Minibinder mutations at the surface of NrdH-redoxin

A phenylalanine stands out from a loop of our target, NrdH-redoxin from Bacillaceae. Beside it, a helix adds methionines and another phenylalanine to make a nonpolar patch with charged edges. The structures and binding effects described here are all computed, not measured, and may be mistaken.

Target sequence: MKIELFTQDGCPPCEFLKNYLKEMNASYIEYNVSKDETAKKRMMFELDSFSTPTLIIDDEIIRGVQMEQIDAALQKR

Starting binder, 93 residues: MKLIKAVIKTFKKNIKELKKALKKLKGKKKKKKKILKKIIKHYEHQEKILVNYEKKLKRKGKKELSEEDKEFIINQKNTQLDVDDVIDLLLKQ

Structure prediction before any mutation:
């Protein structure tokens, strides 16, 4: 299972998802779009996502803190 | 109630700046115009969520915002990408 999380500086919902994924022992790759312009371009132009957090679990794009969708995707592990 | 009105005002200002940037894009940048329109539509949707949330609070007769209300309102603002960065990225590319 591949998990990618797009964050930015000053984003409490992003910090919540990082802590949640750690508690669920789910390894993830973090892209901080405040520091990574390539990640910002990918999020905007490829994922059509214009706010953080944005989460990709395998190939499913989850925009925002959508816990039911996140939990369902994590249960496929 | 002053917090939610201030956040809504910030959304309105940011949307106005994005619309100004849309007018500055030249005709051959059709792809960038499409993306900018999607961003504006997304932020207008977030503003509508906040306006509806304010109406809900007024219907319940709430005089003070709970900590959960404040967190929800502030998080709507804090999930937004930096509008100046977005405009810079679209106009310089």

That loop residue is the target's F50, and the binder's second helix meets it with K38, I39 and H42. Binder L81, in the loop between the third and fourth helices, sits among target M43, M44 and F50, while the backbone just before it hydrogen-bonds to target Q8 and T52. The fourth helix covers target M44 and F45. Salt bridges join binder K38 to target D48 and binder D85 to target K40. Each candidate is made from, and compared with, the best design so far, which we call the baseline.

1. Should the binder carry E17M + T79S, its affinity is predicted to rise. Position 17, in the first helix, makes no lasting target contact with either side chain. At the end of the third helix, S79 keeps the backbone hydrogen bonds to target Q8 and T52 but gives up threonine's packing against T52. Binder L81 gains a hydrogen bond to the backbone of target F50, and binder Y43 loses one. Removing a methyl may let the loop settle, though neither mutation is tested alone. Both enter the baseline.

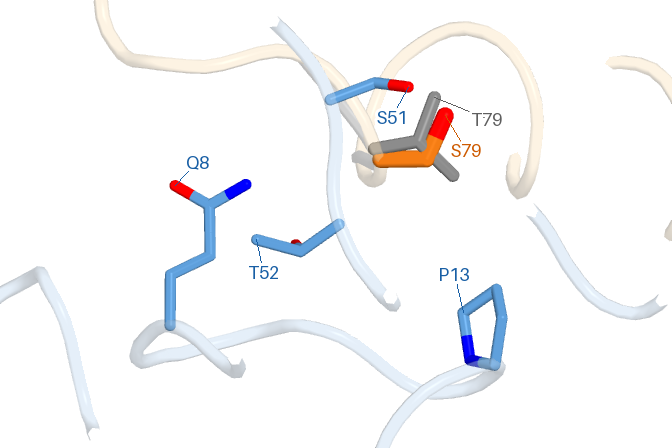
T79S near target Q8, P13, S51 and T52, with the old side chain gray, the new one orange and the target's residues blue. These views use one predicted model apiece and draw its polar contacts as dashes; the text counts only contacts that most of the models share.

2. The L81M variant's engagement with the target is expected to fade. Leucine nestles against target M43, M44 and F50, whereas with methionine the binder cannot be placed reliably. A flexible, unbranched chain may fill this hollow less well, despite being similarly nonpolar. L81 stays.

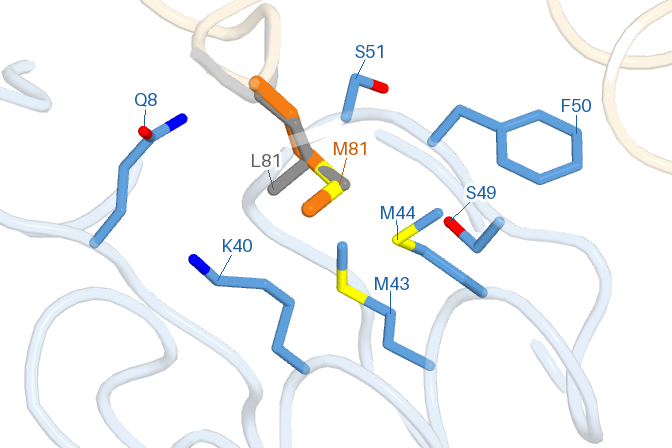
L81M among target residues including M43, M44 and F50.

3. In the D82L variant, the modelled bond with the target is far weaker than in the baseline. This loop aspartate has no persistent target contact, yet the mutant has no dependable docking position. The contacts do not explain the loss; perhaps aspartate caps the start of the fourth helix, which leucine cannot do. The mutation is dropped.

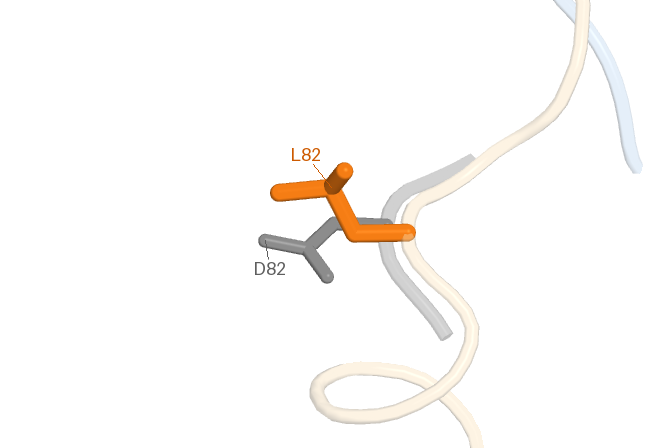
D82L, with no target residue near enough to draw.

4. If I39Y + L81V goes ahead, the baseline is predicted to be much the better binder. Both original residues touch target F50, and L81 also reaches target M43 and M44. The mutant complex is too uncertain to read. Tyrosine could crowd F50, or valine could fall short of the methionines, but we cannot separate the two. Neither is kept.

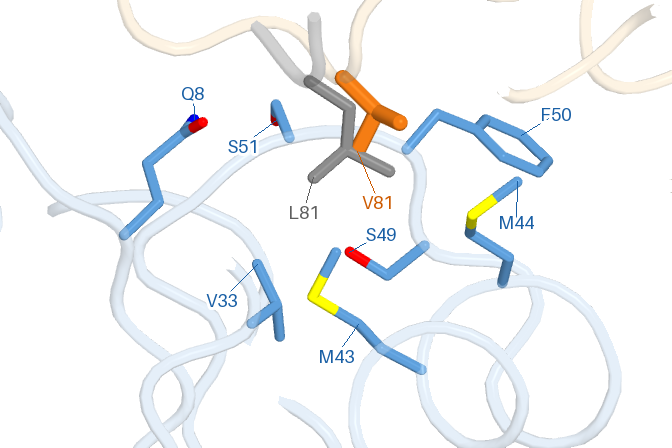
L81V beside target residues including M43, M44 and F50.

5. The computed effect of L89I is that binding gets stronger. From the fourth helix, leucine lies against target E37, K41 and M44. Isoleucine keeps K41 and M44 and trades E37 for target K40 and F45, while binder L81 also picks up K40. Branching closer to the backbone seems to suit this surface of lysine stems and nonpolar side chains. I89 joins the baseline.

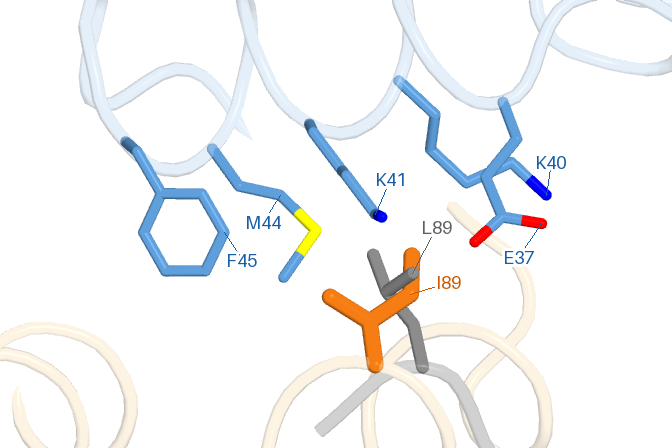
L89I against target E37, K40, K41, M44 and F45.

6. When it comes to I39F, predicted binding gets worse. Old and new side chains both rest on target F50 from the second helix, so the contacts offer no clear cause. Aromatic rings can pair favorably, but there may be too little room for another one here. The baseline keeps I39.

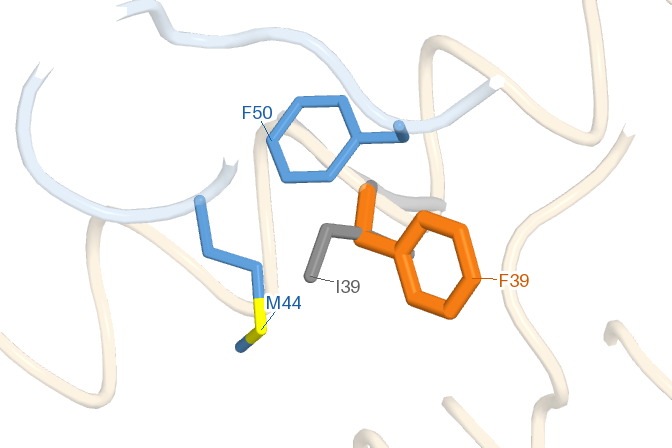
I39F next to target M44 and F50.

7. Should the binder carry I35L + L90D, its affinity is expected to fall sharply. I35, in the second helix, touches target F45, and L90, in the fourth, covers target M44 and F45. With both changed, no trustworthy arrangement emerges. A carboxylate against that greasy patch is the natural suspect, since burying charge is costly, but I35L may contribute. Both are discarded.

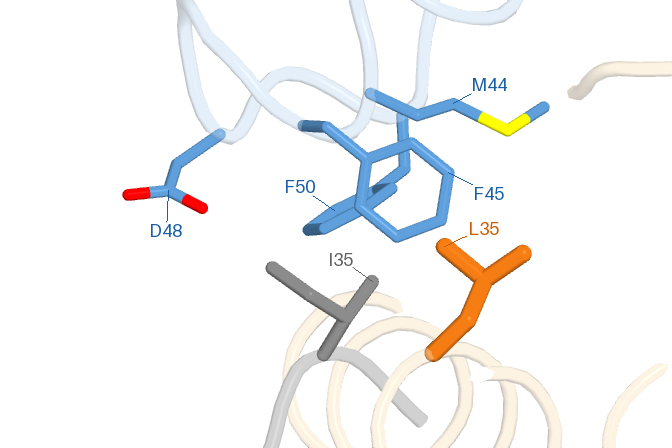
I35L near target M44, F45, D48 and F50.

8. The N78K variant's engagement with the target is predicted to intensify. This third-helix position keeps its backbone hydrogen bond to target Q8, and lysine adds contact with target P12, although binder L81 loses touch with target K40. Lysine's long hydrocarbon stem plausibly offers the proline ring more surface than asparagine does. K78 is carried forward.

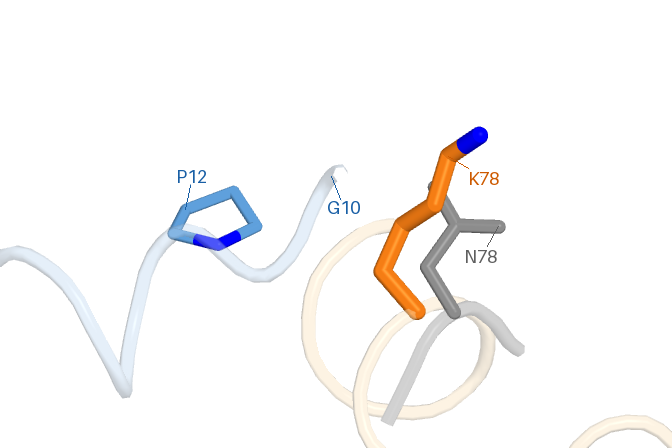
N78K beside target G10 and P12.

9. In the L81F variant, the computed bond with the target is weaker than in the baseline. The ring retains target M43, M44 and F50 and also reaches K40 and S51. However, the backbone hydrogen bond to F50 disappears, and binder V86 comes away from target M44. The larger residue may touch more of the target while wedging the loop out of position. Leucine remains.

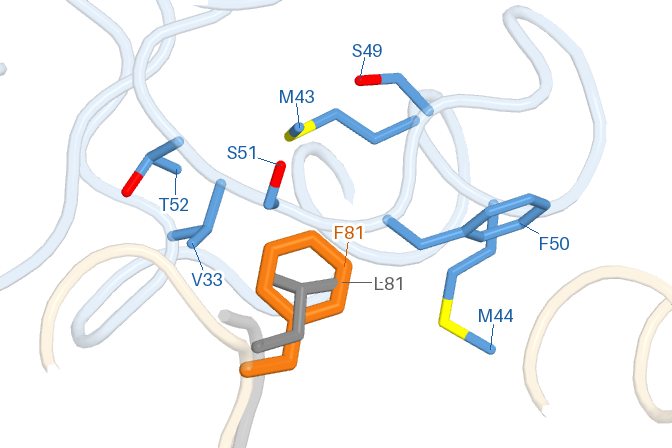
L81F among target residues including M43, M44, F50 and S51.

10. If K62P + E64K goes ahead, the baseline is expected to be roughly matched as a binder. Both positions lie in the loop between the second and third helices, with no sustained target contact before or after. That may be why a proline and a charge reversal together matter so little. The baseline is unchanged.

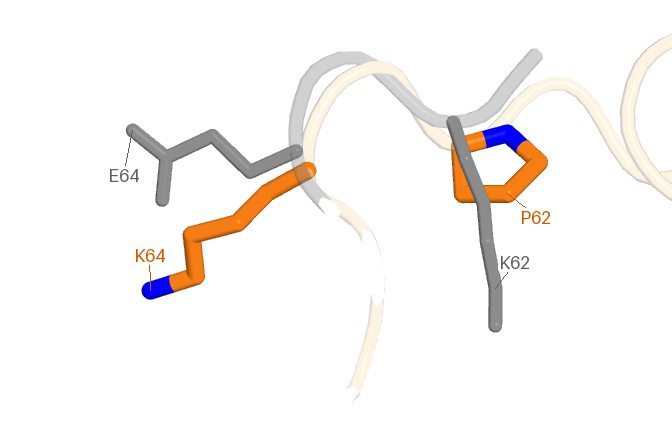
K62P + E64K, with no target residue close enough to show.

11. The predicted effect of K78Y is that binding gets much weaker. Tyrosine preserves lysine's contacts with target Q8 and P12, but its neighbors suffer: binder S79 loses hydrogen bonds to target Q8 and T52, and binder L81 leaves target M44. New hydrogen bonds from binder H42 and Y43 to target S51 and F50, respectively, apparently do not compensate. The bulky ring may shift how the binder sits. K78 stays.

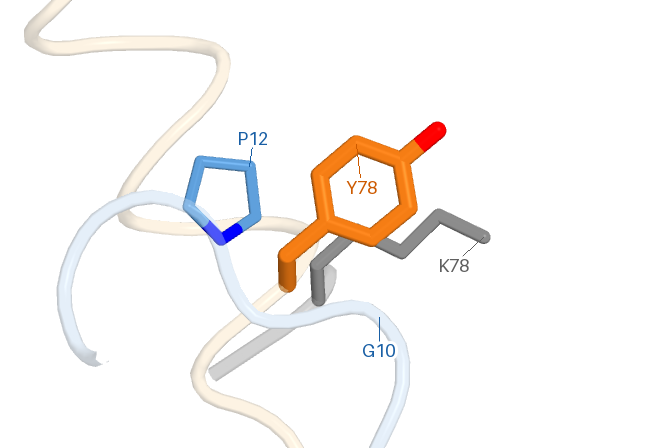
K78Y next to target G10 and P12.

12. With L81Y, modelled binding gets far worse. Leucine's fit against target M43, M44 and F50 gives way to a complex with no well-defined geometry. Tyrosine presumably brings the same excess bulk as phenylalanine, along with a hydroxyl that is hard to satisfy in nonpolar surroundings. It is not adopted.

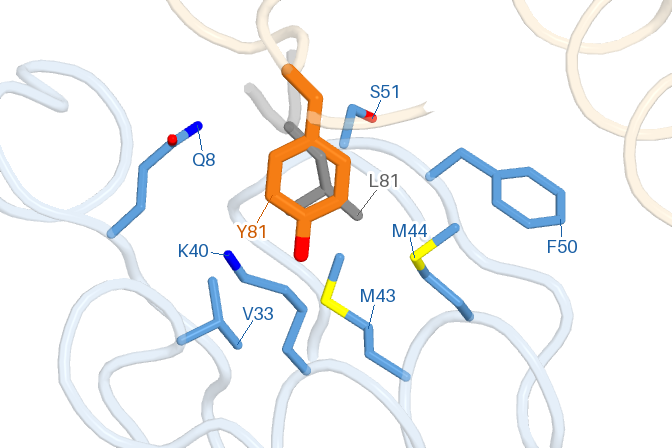
L81Y near target residues including K40, M43, M44 and F50.

13. Should the binder carry K92Y, its computed affinity rises. Near the end of the fourth helix, lysine only grazes target E37, and tyrosine holds no regular contact at all. The gain appears next door, where the binder's terminal Q93 now hydrogen-bonds to target E37 and K41. This suggests an indirect effect on how the chain's end lies. Y92 enters the baseline.

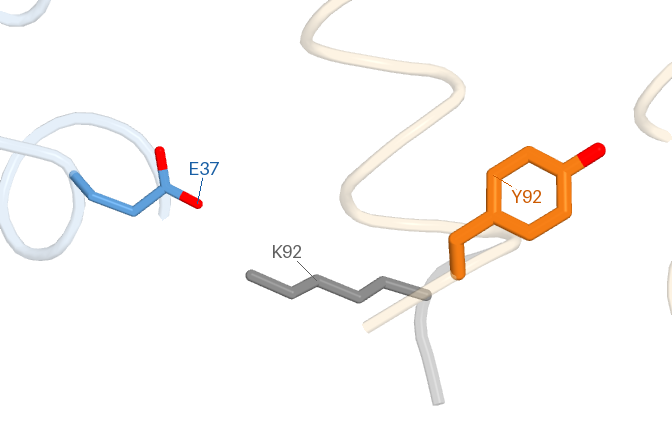
K92Y with target E37.

14. The K31Q + L90Y variant's engagement with the target is expected to fade badly. K31, in the second helix, leans on target F45, and L90 meets both that ring and target M44. The mutant cannot be docked with any certainty. Glutamine shortens the nonpolar stem and tyrosine adds bulk, so either could upset the fit around F45. Neither is retained.

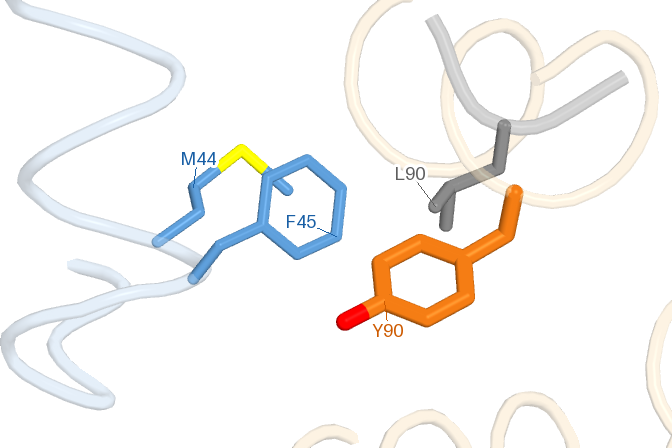
L90Y beside target M44 and F45.

15. In the V86H variant, the predicted bond with the target is far weaker than in the baseline. Valine sits on target M44 from the fourth helix, and with histidine the binder's placement becomes unreliable. A larger, polar ring is probably a poor match for a close nonpolar contact. V86 stays.

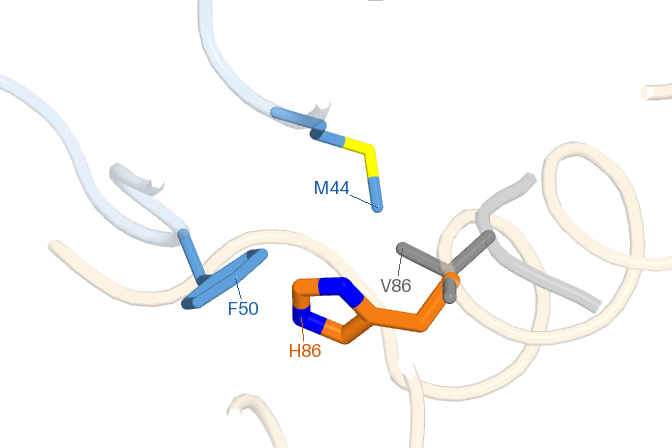
V86H near target M44 and F50.

16. If D82G goes ahead, the baseline is predicted to remain the better binder. The aspartate now just brushes target Q8, and glycine makes no stable contact. So faint a contact explains little. As with D82L, the cause may lie within the binder, since glycine also lacks a capping side chain and makes the loop more flexible. D82 is kept.

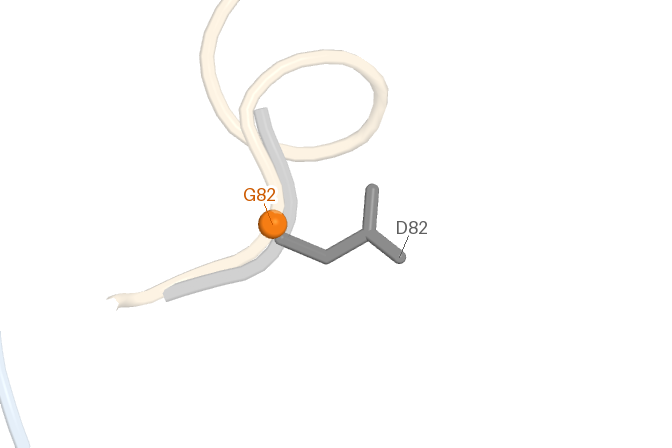
D82G, with no target residue within drawing distance.

17. The modelled effect of Q80T + D82L is that binding gets much weaker. Loop position 80 keeps its backbone hydrogen bond to target Q8, while L82 loses aspartate's glancing touch there. Binder S79 changes its hydrogen bonding with target T52, and binder H42 gains a bond to target S51. D82L was very damaging alone in an earlier baseline and could account for this, leaving the effect of Q80T unknown. Both are dropped.

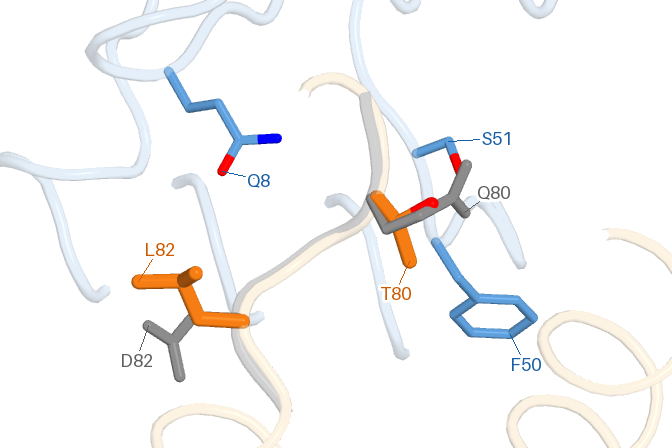
Q80T + D82L with target Q8, F50 and S51.

18. When it comes to K31W, computed binding gets far worse. Tryptophan touches target F45 as lysine does, and binder H42 gains a hydrogen bond to target S51. But binder S79 and L81 lose hydrogen bonds to the target backbone at T52 and F50, and binder I89 loses a contact with target E37 that it has in this baseline. The large indole may tilt the binder enough to loosen the distant loop. K31 remains.

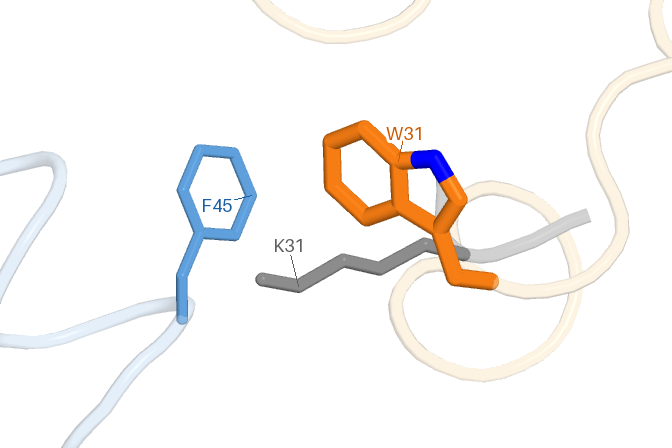
K31W against target F45.

19. Should the binder carry I35V + I39A, its affinity is predicted to rise. Both second-helix side chains shrink, yet A39 still meets target F50, and V35 reaches target M44 and F50 as well as F45. Binder K32 also arrives at F45, while binder K78 loses its backbone hydrogen bond to target Q8. Smaller residues may let the helix approach more closely, which would fit the setbacks with aromatics at 39, though neither mutation can take sole credit. Both are kept.

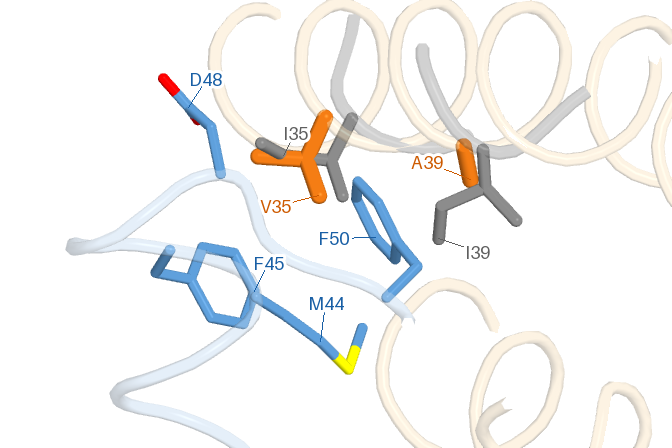
I35V + I39A facing target M44, F45, D48 and F50.

That candidate is the best overall. It carries E17M + I35V + I39A + N78K + T79S + L89I + K92Y, has a confidently modelled interface, and is predicted to bind far better than the starting design.

Final sequence: MKLIKAVIKTFKKNIKMLKKALKKLKGKKKKKKKVLKKAIKHYEHQEKILVNYEKKLKRKGKKELSEEDKEFIINQKKSQLDVDDVIDILLYQ

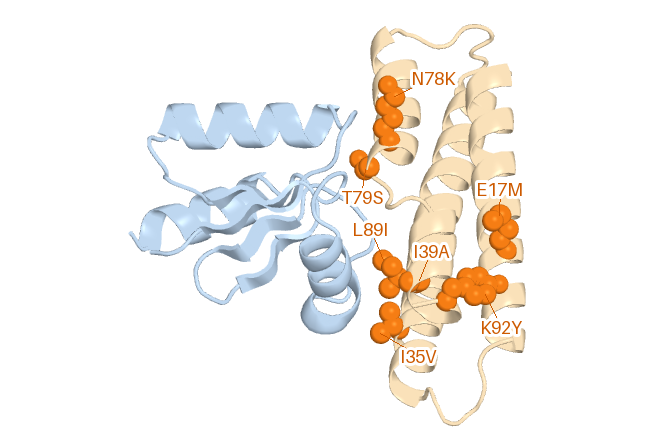
The whole final complex, with the target pale blue, the binder pale orange and the side chains that differ from the start as orange spheres.

For this target, the predictions favor compact nonpolar side chains around its M43, M44, F45 and F50. On the binder, that means leucine at 81, which fares better than methionine, phenylalanine or tyrosine, along with valine at 86, isoleucine at 89 and the small pair V35 and A39. L90 also looks worth keeping, though its replacements come only alongside other mutations.

Beside that patch, the favored models hydrogen-bond the backbone of binder residues 79 to 81 to target Q8, T52 and F50, and keep aspartate at binder 82 although it hardly meets the target. At the rim, binder lysines 31 and 32 lie against target F45, and lysine 78 against target P12. The target's charges find partners too: its D48 with binder K38, its K40 with binder D85, and its E37 and K41 with binder Q93.

The predictions argue against aromatic bulk at binder 31, 39, 78 and 81, histidine at 86 and, less certainly, a charge at 90. A bigger side chain can keep or even extend its own contacts and still lower predicted affinity, so any such change deserves a check on the hydrogen bonds at binder 79 to 81.